The starting design is a 66-residue minibinder that lays its second strand along a strand of a bacterial 8-oxo-dGTP diphosphatase, with both helices adding contacts. All structures and binding effects here are computed, not measured.

Target sequence: MPKKPIEYDEKKSHYIAATAIIMKKGKYLIAKRASWEKSFPNLWTVPGGKLETKDYINTPKSTNSPQWYNIIERLLQREVSEEVGLKIKNIRYLCDLVFLRPDRIPVVTFSMYADWAGGRVVLEDSLTDYAWVTTKEAKKYELIDGIWEELEMLDKILSGKKVTKWQKK

Starting design: DEFERLIKEFLEVFEEYKKENPDADASVTVGKDEEGRPTSLRLASKGKSSPLYKKLKEIKKKLKKQ

Modelled complex:
Amino acid sequence: MPKKPIEYDEKKSHYIAATAIIMKKGKYLIAKRASWEKSFPNLWTVPGGKLETKDYINTPKSTNSPQWYNIIERLLQREVSEEVGLKIKNIRYLCDLVFLRPDRIPVVTFSMYADWAGGRVVLEDSLTDYAWVTTKEAKKYELIDGIWEELEMLDKILSGKKVTKWQKK
Amino acid sequence: DEFERLIKEFLEVFEEYKKENPDADASVTVGKDEEGRPTSLRLASKGKSSPLYKKLKEIKKKLKKQ
């Protein structure tokens, strides 16, 4: 007997992604996407990627139920290691968004921030450059829309201001 | 320094890869500190299945563990 197919409601289904603004010595890591990337070629971004079942399915459950806690942290630790070769710690929420892919698949993205915790930058093939920048310095780069405002938002939070929403500048 | 040794190995394999694949869309850049020691690696490549490319990916994996 074939196994029962998994039923999804497209109106309720989203891919899940996360990004990390990595902080080191007062600067943030940005990286340039390769010219051959289908999405955002030649634009600067922060590391991140999509949640995959391999991030949890073969690891111990967190409870007696099929539940895995702290999954965004695990996703980002993997993606940061794979994309930029770094270790991170103290991962915290900054903001979130929904992105529609060109194929119309919706992606919920958790924009997070974290401290650098080790490693030297070793870029994956799809990233062609990197820079450690302040928010002011980042203005000189062609960033994916919205990322510069995320950096500015983080600046304010780090200075002790109460900022709870991403705002366009 | 194991990172430096791996960078040297990577660069040697990359030169061979480029000789075998002269039209490959690939480039490599090594960041260095004030003393000339390597501190970062960027390989930009569309990626082509070959033994040399697979070797480059293996060395890069080791670099990320340093």
């Amino acid at each position: 007997m074939p196994k029962k197919p998994i039923e999804y409601d497209e109106k309720k289904s989203h891919y899940i992604a996360a990004t990390a603004i990595i902080m080191k010595k007062g600067k943030y890591l940005i990286a340039k996407r390769a010219s051959w990337e289908k999405s955002f070629p030649n634009l600067w971004t922060v590391p991140g990627g999509k949640l995959e079942t391999k991030d949890y399915i073969n690891t111990p459950k967190s409870t007696n139920s099929p539940q895995w806690y702290n999954i965004i942290e695990r996703l980002l630790q993997r993606e940061v290691s794979e994309e930029v070769g770094l270790k991170i710690k103290n991962i915290r929420y900054l903001c979130d968004l929904v992105f529609l892919r060109p194929d119309r698949i919706p992606v919920v993205t958790f924009s997070m921030y974290a401290d650098w915790a080790g490693g030297r930058v070793v870029l994956e093939d799809s990233l062609t450059d990197y820079a450690w920048v302040t928010t002011k310095e980042a203005k000189k780069y062609e960033l994916i829309d919205g990322i510069w405002e995320e950096l500015e938002m983080l600046d304010k939070i780090l200075s002790g201001k109460k900022v709870t929403k991403w705002q366009k500048k | 320094d194991e990172f430096e040794r791996l960078i040297k190995e990577f660069l040697e394999v990359f030169e061979e890869y480029k000789k075998e694949n002269p039209d490959a869309d690939a480039s490599v850049t090594v960041g260095k500190d004030e003393e000339g020691r390597p501190t970062s690696l960027r390989l930009a490549s569309k990626g082509k299945s070959s033994p040399l490319y697979k070797k480059l990916k293996e060395i890069k994996k080791k670099l990320k563990k340093q």

The backbone of binder Leu41 pairs with target Val121 and Leu123, while binder Phe3, Leu41, Lys60, Leu63 and Lys64 gather around target Val122. Salt bridges reach target Arg120, Asp125 and Asp129.

In the first step, the binder edits Ile7Val, Arg42Ile and Leu43Tyr boost predicted affinity. Ile42 gives up arginine's salt bridge to target Asp129 but keeps target Leu123 and Tyr130 and adds Thr128, a surface that plausibly suits a branched, nonpolar side chain. Position 43 only grazes the target and position 7 makes no lasting contact, before or after. All three edits enter the parent sequence, on which new edits are made.

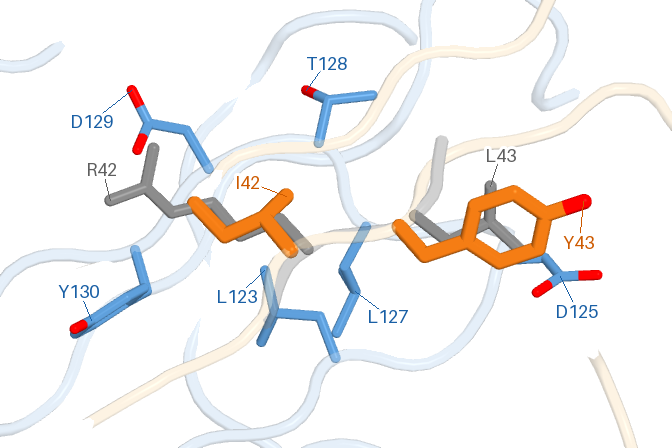
Arg42Ile and Leu43Tyr, with old side chains in gray and new in orange, near target Leu123, Thr128, Asp129 and Tyr130 in blue. Only one of the repeated predictions is pictured each time, with dashes for its possible hydrogen bonds; the text goes by what most predictions agree on, which may be fewer bonds.

What Lys60Arg and Lys64Arg produce is essentially unaltered predicted binding. Arg60 loses a hydrogen bond to target Leu123 but retains the salt bridge to Asp125, and Arg64 still bonds to the backbone of target Glu82. The parent sequence keeps its lysines.

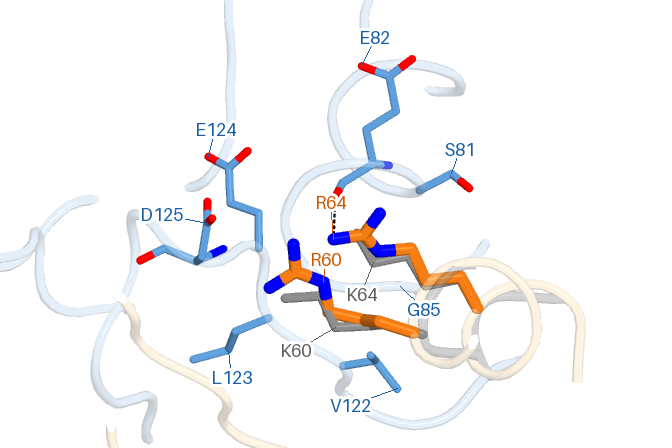
Lys60Arg and Lys64Arg near target Glu82, Val122 and Asp125.

For this binder, Phe3Leu with Tyr43Val greatly hinders predicted binding. The variant cannot be placed reliably. Phe3 had rested on target Arg120 and Val122, whereas Tyr43 made only glancing contact; shrinking both may cost interface packing or unsettle the fold.

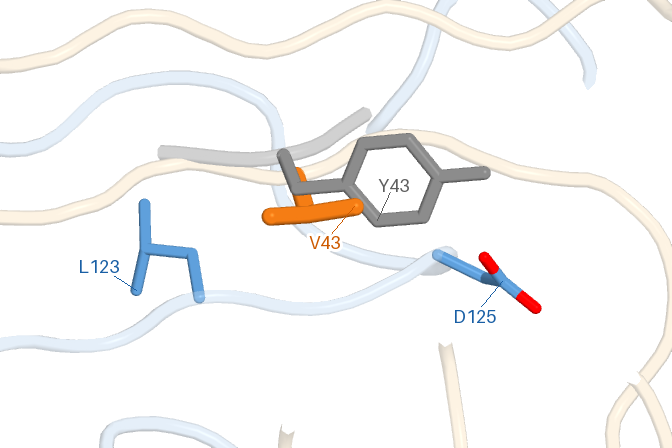
Tyr43Val near target Leu123 and Asp125.

Judged against the parent sequence, Tyr43Leu and Lys46Thr confer no appreciable change in modelled binding and are not kept. Neither new residue holds a contact, and binder Ala44 leaves target Thr128. Both the Tyr43 ring and the contact of Lys46 with target Trp36 thus appear dispensable.

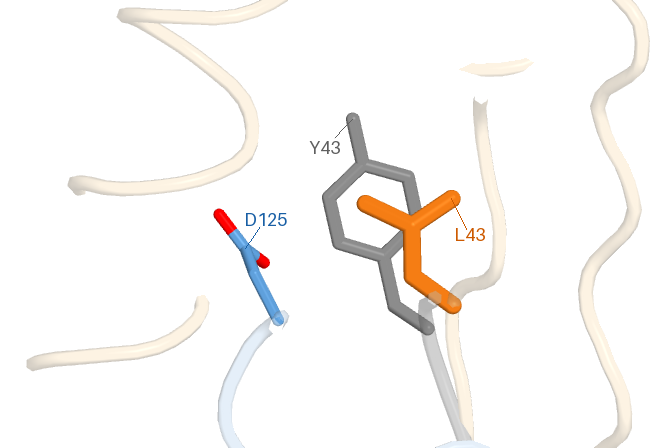
Tyr43Leu beside target Asp125.

The Ser40Thr and Lys46Leu edits compromise predicted affinity. Thr40 stays against target Val121 and Tyr130 without serine's hydrogen bond, Leu46 only brushes target Trp36, and binder Leu41 slips off target Val122. Threonine's extra methyl group may crowd the paired strands.

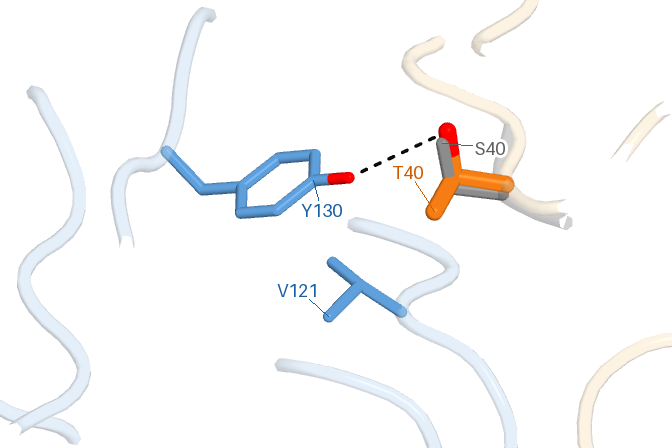
Ser40Thr beside target Val121 and Tyr130.

What Asp25Ile, Lys46Thr and Tyr53Phe produce is weaker computed binding. Ile25 and Thr46 both lie against target Trp36, but Phe53 lacks the hydroxyl that bonded to target Asp125. The added nonpolar contact may not repay that loss.

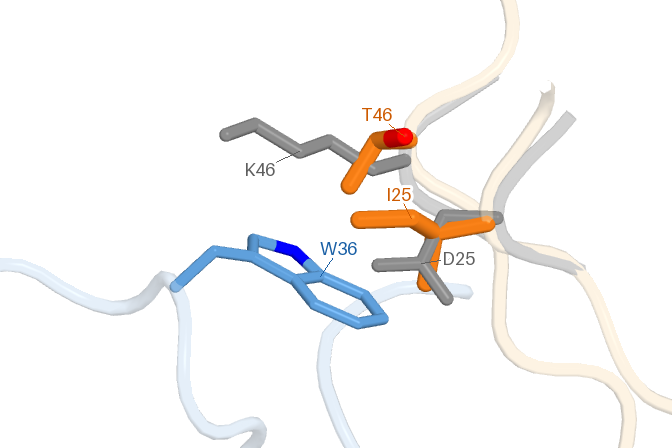
Asp25Ile and Lys46Thr near target Trp36.

Together, Phe3Pro, Leu41Asp and Ala44Phe severely hinder predicted binding. No dependable complex emerges. The edits remove the ring over target Val122, put a charge beside that same nonpolar residue and add bulk at target Thr128, and any of these could be responsible.

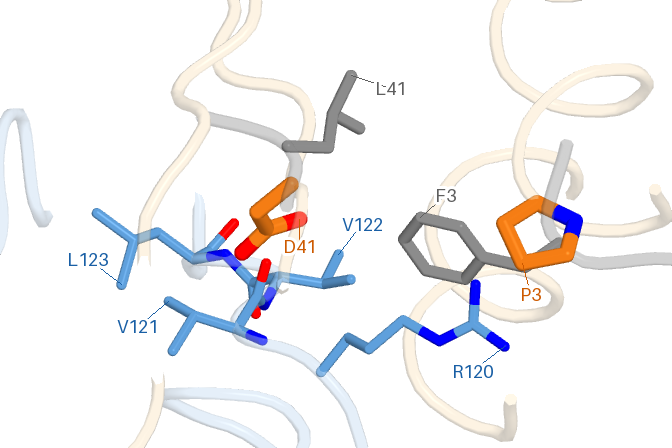
Phe3Pro and Leu41Asp, overlaid on the parent pose, near target Arg120, Val121, Val122 and Leu123.

Relative to the parent sequence, Ser40Lys and Ala44Trp confer greatly diminished predicted binding. The binder's placement becomes uncertain. Serine had fitted against target Val121 and Tyr130, and alanine against target Thr128, so one or both sites probably lack room for a large replacement.

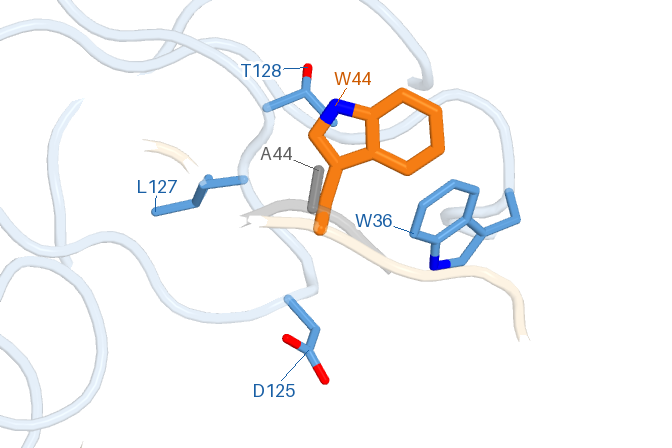
Ala44Trp near target Trp36, Asp125, Leu127 and Thr128.

The Asp25Leu and Lys64Gly edits lower expected affinity. Leu25 settles on target Trp36, and binder Ser45 gains a backbone bond to target Asp125. Gly64, however, loses the bond to target Glu82 and most contact with Gly85 and Val122, and glycine may also loosen the helix.

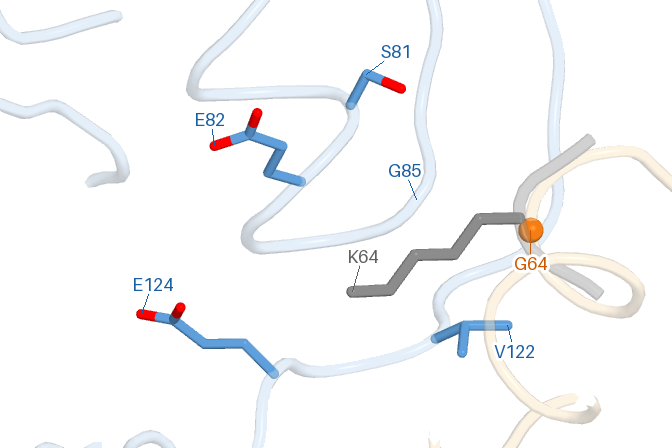
Lys64Gly near target Glu82, Gly85 and Val122.

What Asp25Thr, Leu41Ile and Leu63Ile produce is far weaker modelled binding. There is no trustworthy structure to explain it. Both leucines had touched target Val122, and moving their branch points toward the backbone may spoil the fit even though hydrophobicity is conserved.

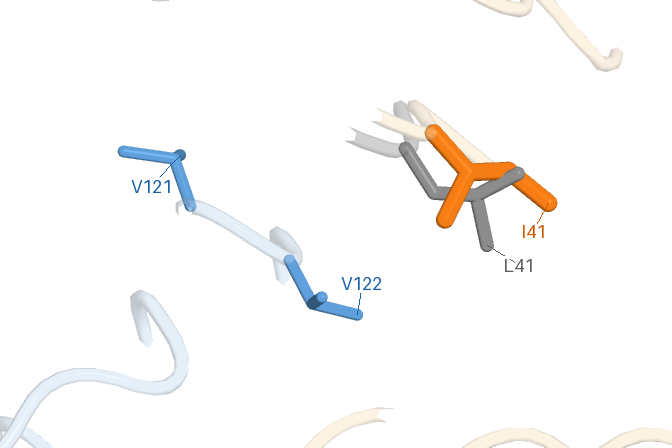
Leu41Ile beside target Val121 and Val122.

In the next step, Ser40Leu with Lys46Thr strongly hinders predicted binding. The binder finds no settled position. Because Lys46Thr was tolerated alongside Tyr43Leu, the likelier cause is leucine's bulk against target Val121 and Tyr130.

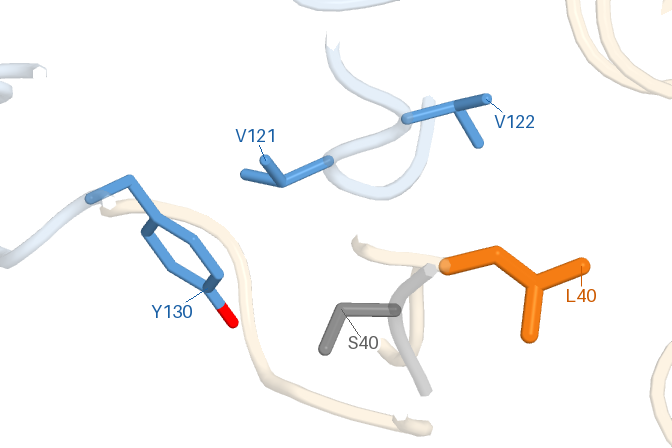
Ser40Leu, overlaid on the parent pose, near target Val121, Val122 and Tyr130.

Compared with the parent sequence, Phe3Val and Leu41Asp confer sharply diminished computed binding. The new contacts cannot be assigned, but both original residues covered target Val122. A smaller side chain and a carboxylate, which is costly to bury, presumably break up that hydrophobic cluster.

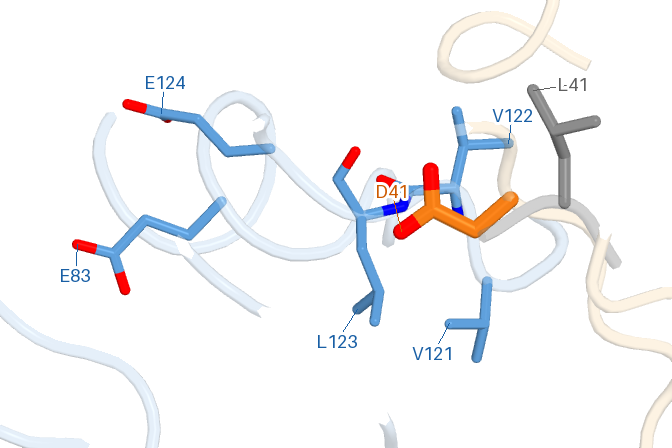
Leu41Asp, overlaid on the parent pose, near target Val121, Val122 and Leu123.

The Ser40Gly and Ile42Arg edits compromise modelled affinity. Gly40 scarcely reaches target Val121 and Tyr130. Arg42 regains the salt bridge to target Asp129 and bonds to the Tyr130 backbone, but abandons target Leu123 and Thr128. As in the first step, close packing seems worth more here than charge pairing.

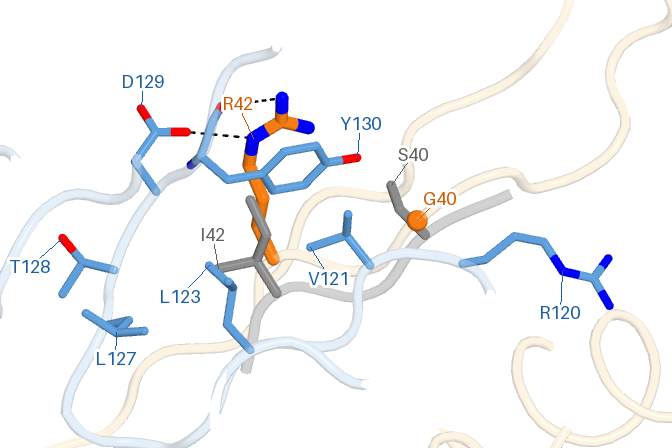
Ser40Gly and Ile42Arg near target Val121, Leu123, Asp129 and Tyr130.

What Gly31Pro and Ser40Ala produce is tighter predicted binding. Ala40 sits against target Val121 and Tyr130 without serine's hydrogen bond, suggesting that a small side chain suffices. Pro31 now skims target Tyr130 and may stiffen its own loop. Binder Tyr43 also closes on target Asp125, to which binder Ser45 gains a backbone bond. Both edits join the parent sequence.

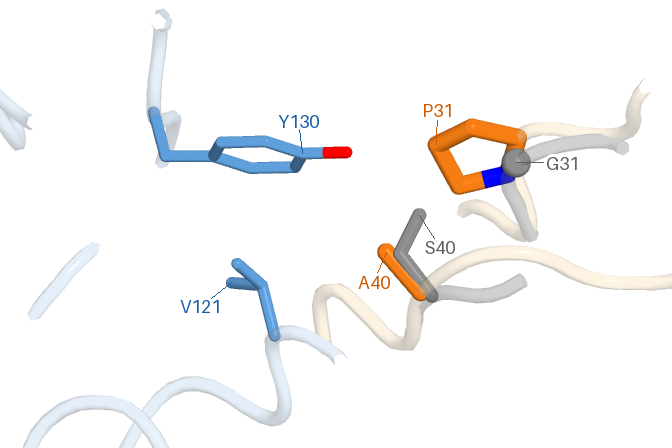
Gly31Pro and Ser40Ala near target Val121 and Tyr130.

For this binder, Phe3Gln, Ala40Met and Lys60Leu greatly hinder expected binding. No convincing arrangement is found. The edits remove the ring on target Arg120 and Val122, enlarge position 40 and delete a charge paired with target Asp125; this step cannot separate their effects.

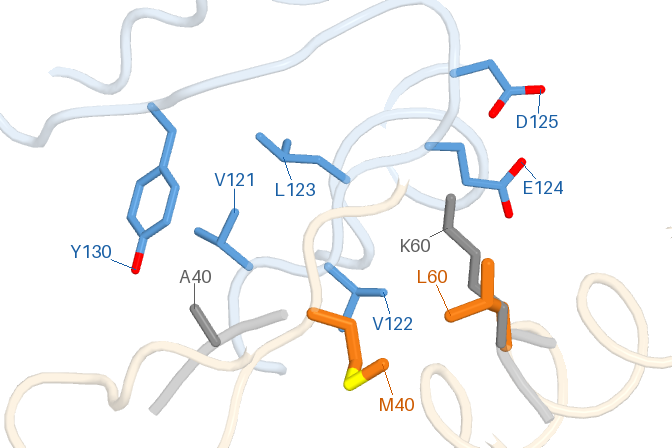
Ala40Met and Lys60Leu near target Val121, Val122, Asp125 and Tyr130.

Against the parent sequence, Lys60Arg and Lys64His confer diminished predicted binding. Arg60 still lies on target Val122 and Glu124 but lacks lysine's polar links to Leu123 and Asp125. His64 bonds to the target backbone at Ser81 and Val122 instead of Glu82, and binder Ile42 leaves target Thr128. Arg60 was tolerated earlier, so histidine or the changed context may be responsible.

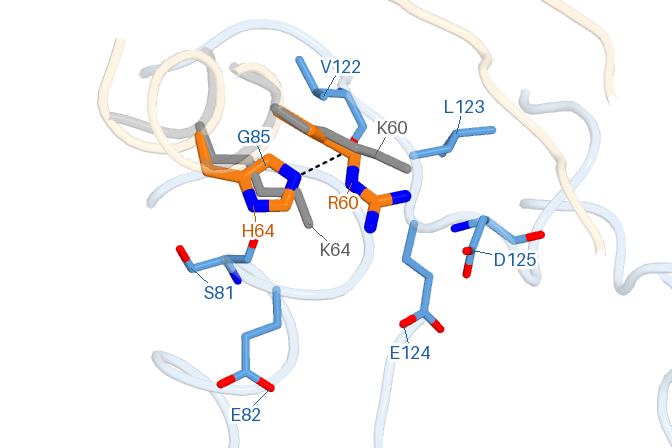
Lys60Arg and Lys64His near target Ser81, Glu82, Val122 and Asp125.

The Thr39Val and Lys60Leu edits greatly boost predicted affinity. Val39, like threonine, touches the target only lightly, and Leu60 retains just the packing against target Glu124. Elsewhere, the backbone of binder Tyr43 now pairs with target Leu123 and Asp125, and binder Lys57 gains a salt bridge to target Glu124. Binder Leu41 and Tyr43 lose their packing on the target, and Ser45 its backbone bond. Extended strand pairing may explain the gain, though neither edit can be credited alone. Both are kept.

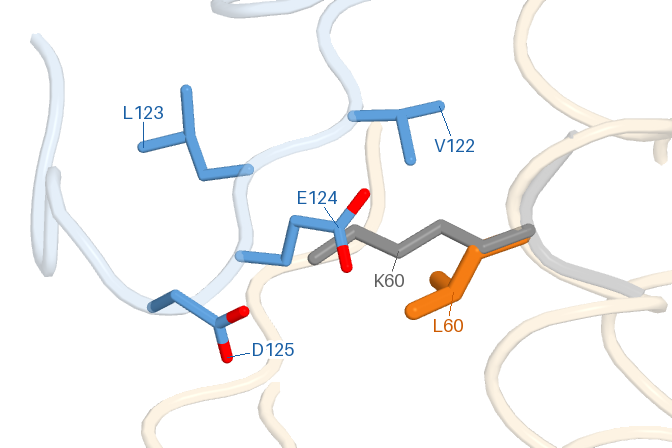
Lys60Leu near target Val122, Leu123, Glu124 and Asp125.

The best design carries Ile7Val, Gly31Pro, Thr39Val, Ser40Ala, Arg42Ile, Leu43Tyr and Lys60Leu. It is predicted to bind far better than the starting design, through a confidently modelled interface.

Final design: DEFERLVKEFLEVFEEYKKENPDADASVTVPKDEEGRPVALIYASKGKSSPLYKKLKEILKKLKKQ

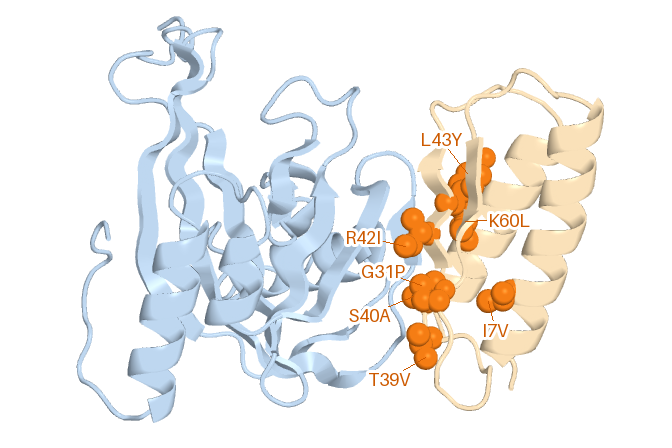
The whole final complex, with the target in pale blue, the binder in pale orange and side chains that differ from the start as orange spheres.

Although the edits come in groups and individual preferences are inferred, the predictions favor a binder whose backbone at positions 41 and 43 pairs with target Val121, Leu123 and Asp125. Beside this pairing they favor alanine at 40 against target Val121 and Tyr130, with proline at 31 nearby, a branched nonpolar residue at 42 and a small one at 44. Position 43 accepts tyrosine or leucine. From the helices, Phe3 and Leu63 cover target Val122, while Lys57 and Lys64 meet the acidic stretch at target Glu124 and Asp125, and position 60 can be nonpolar. The changes to avoid are those that accompany predicted losses: bulk at 40 or 44, glycine at 40 or 64, and replacement of Phe3 or Leu41. Extra hydrophobic contact with target Trp36 shows no predicted benefit in the combinations tried.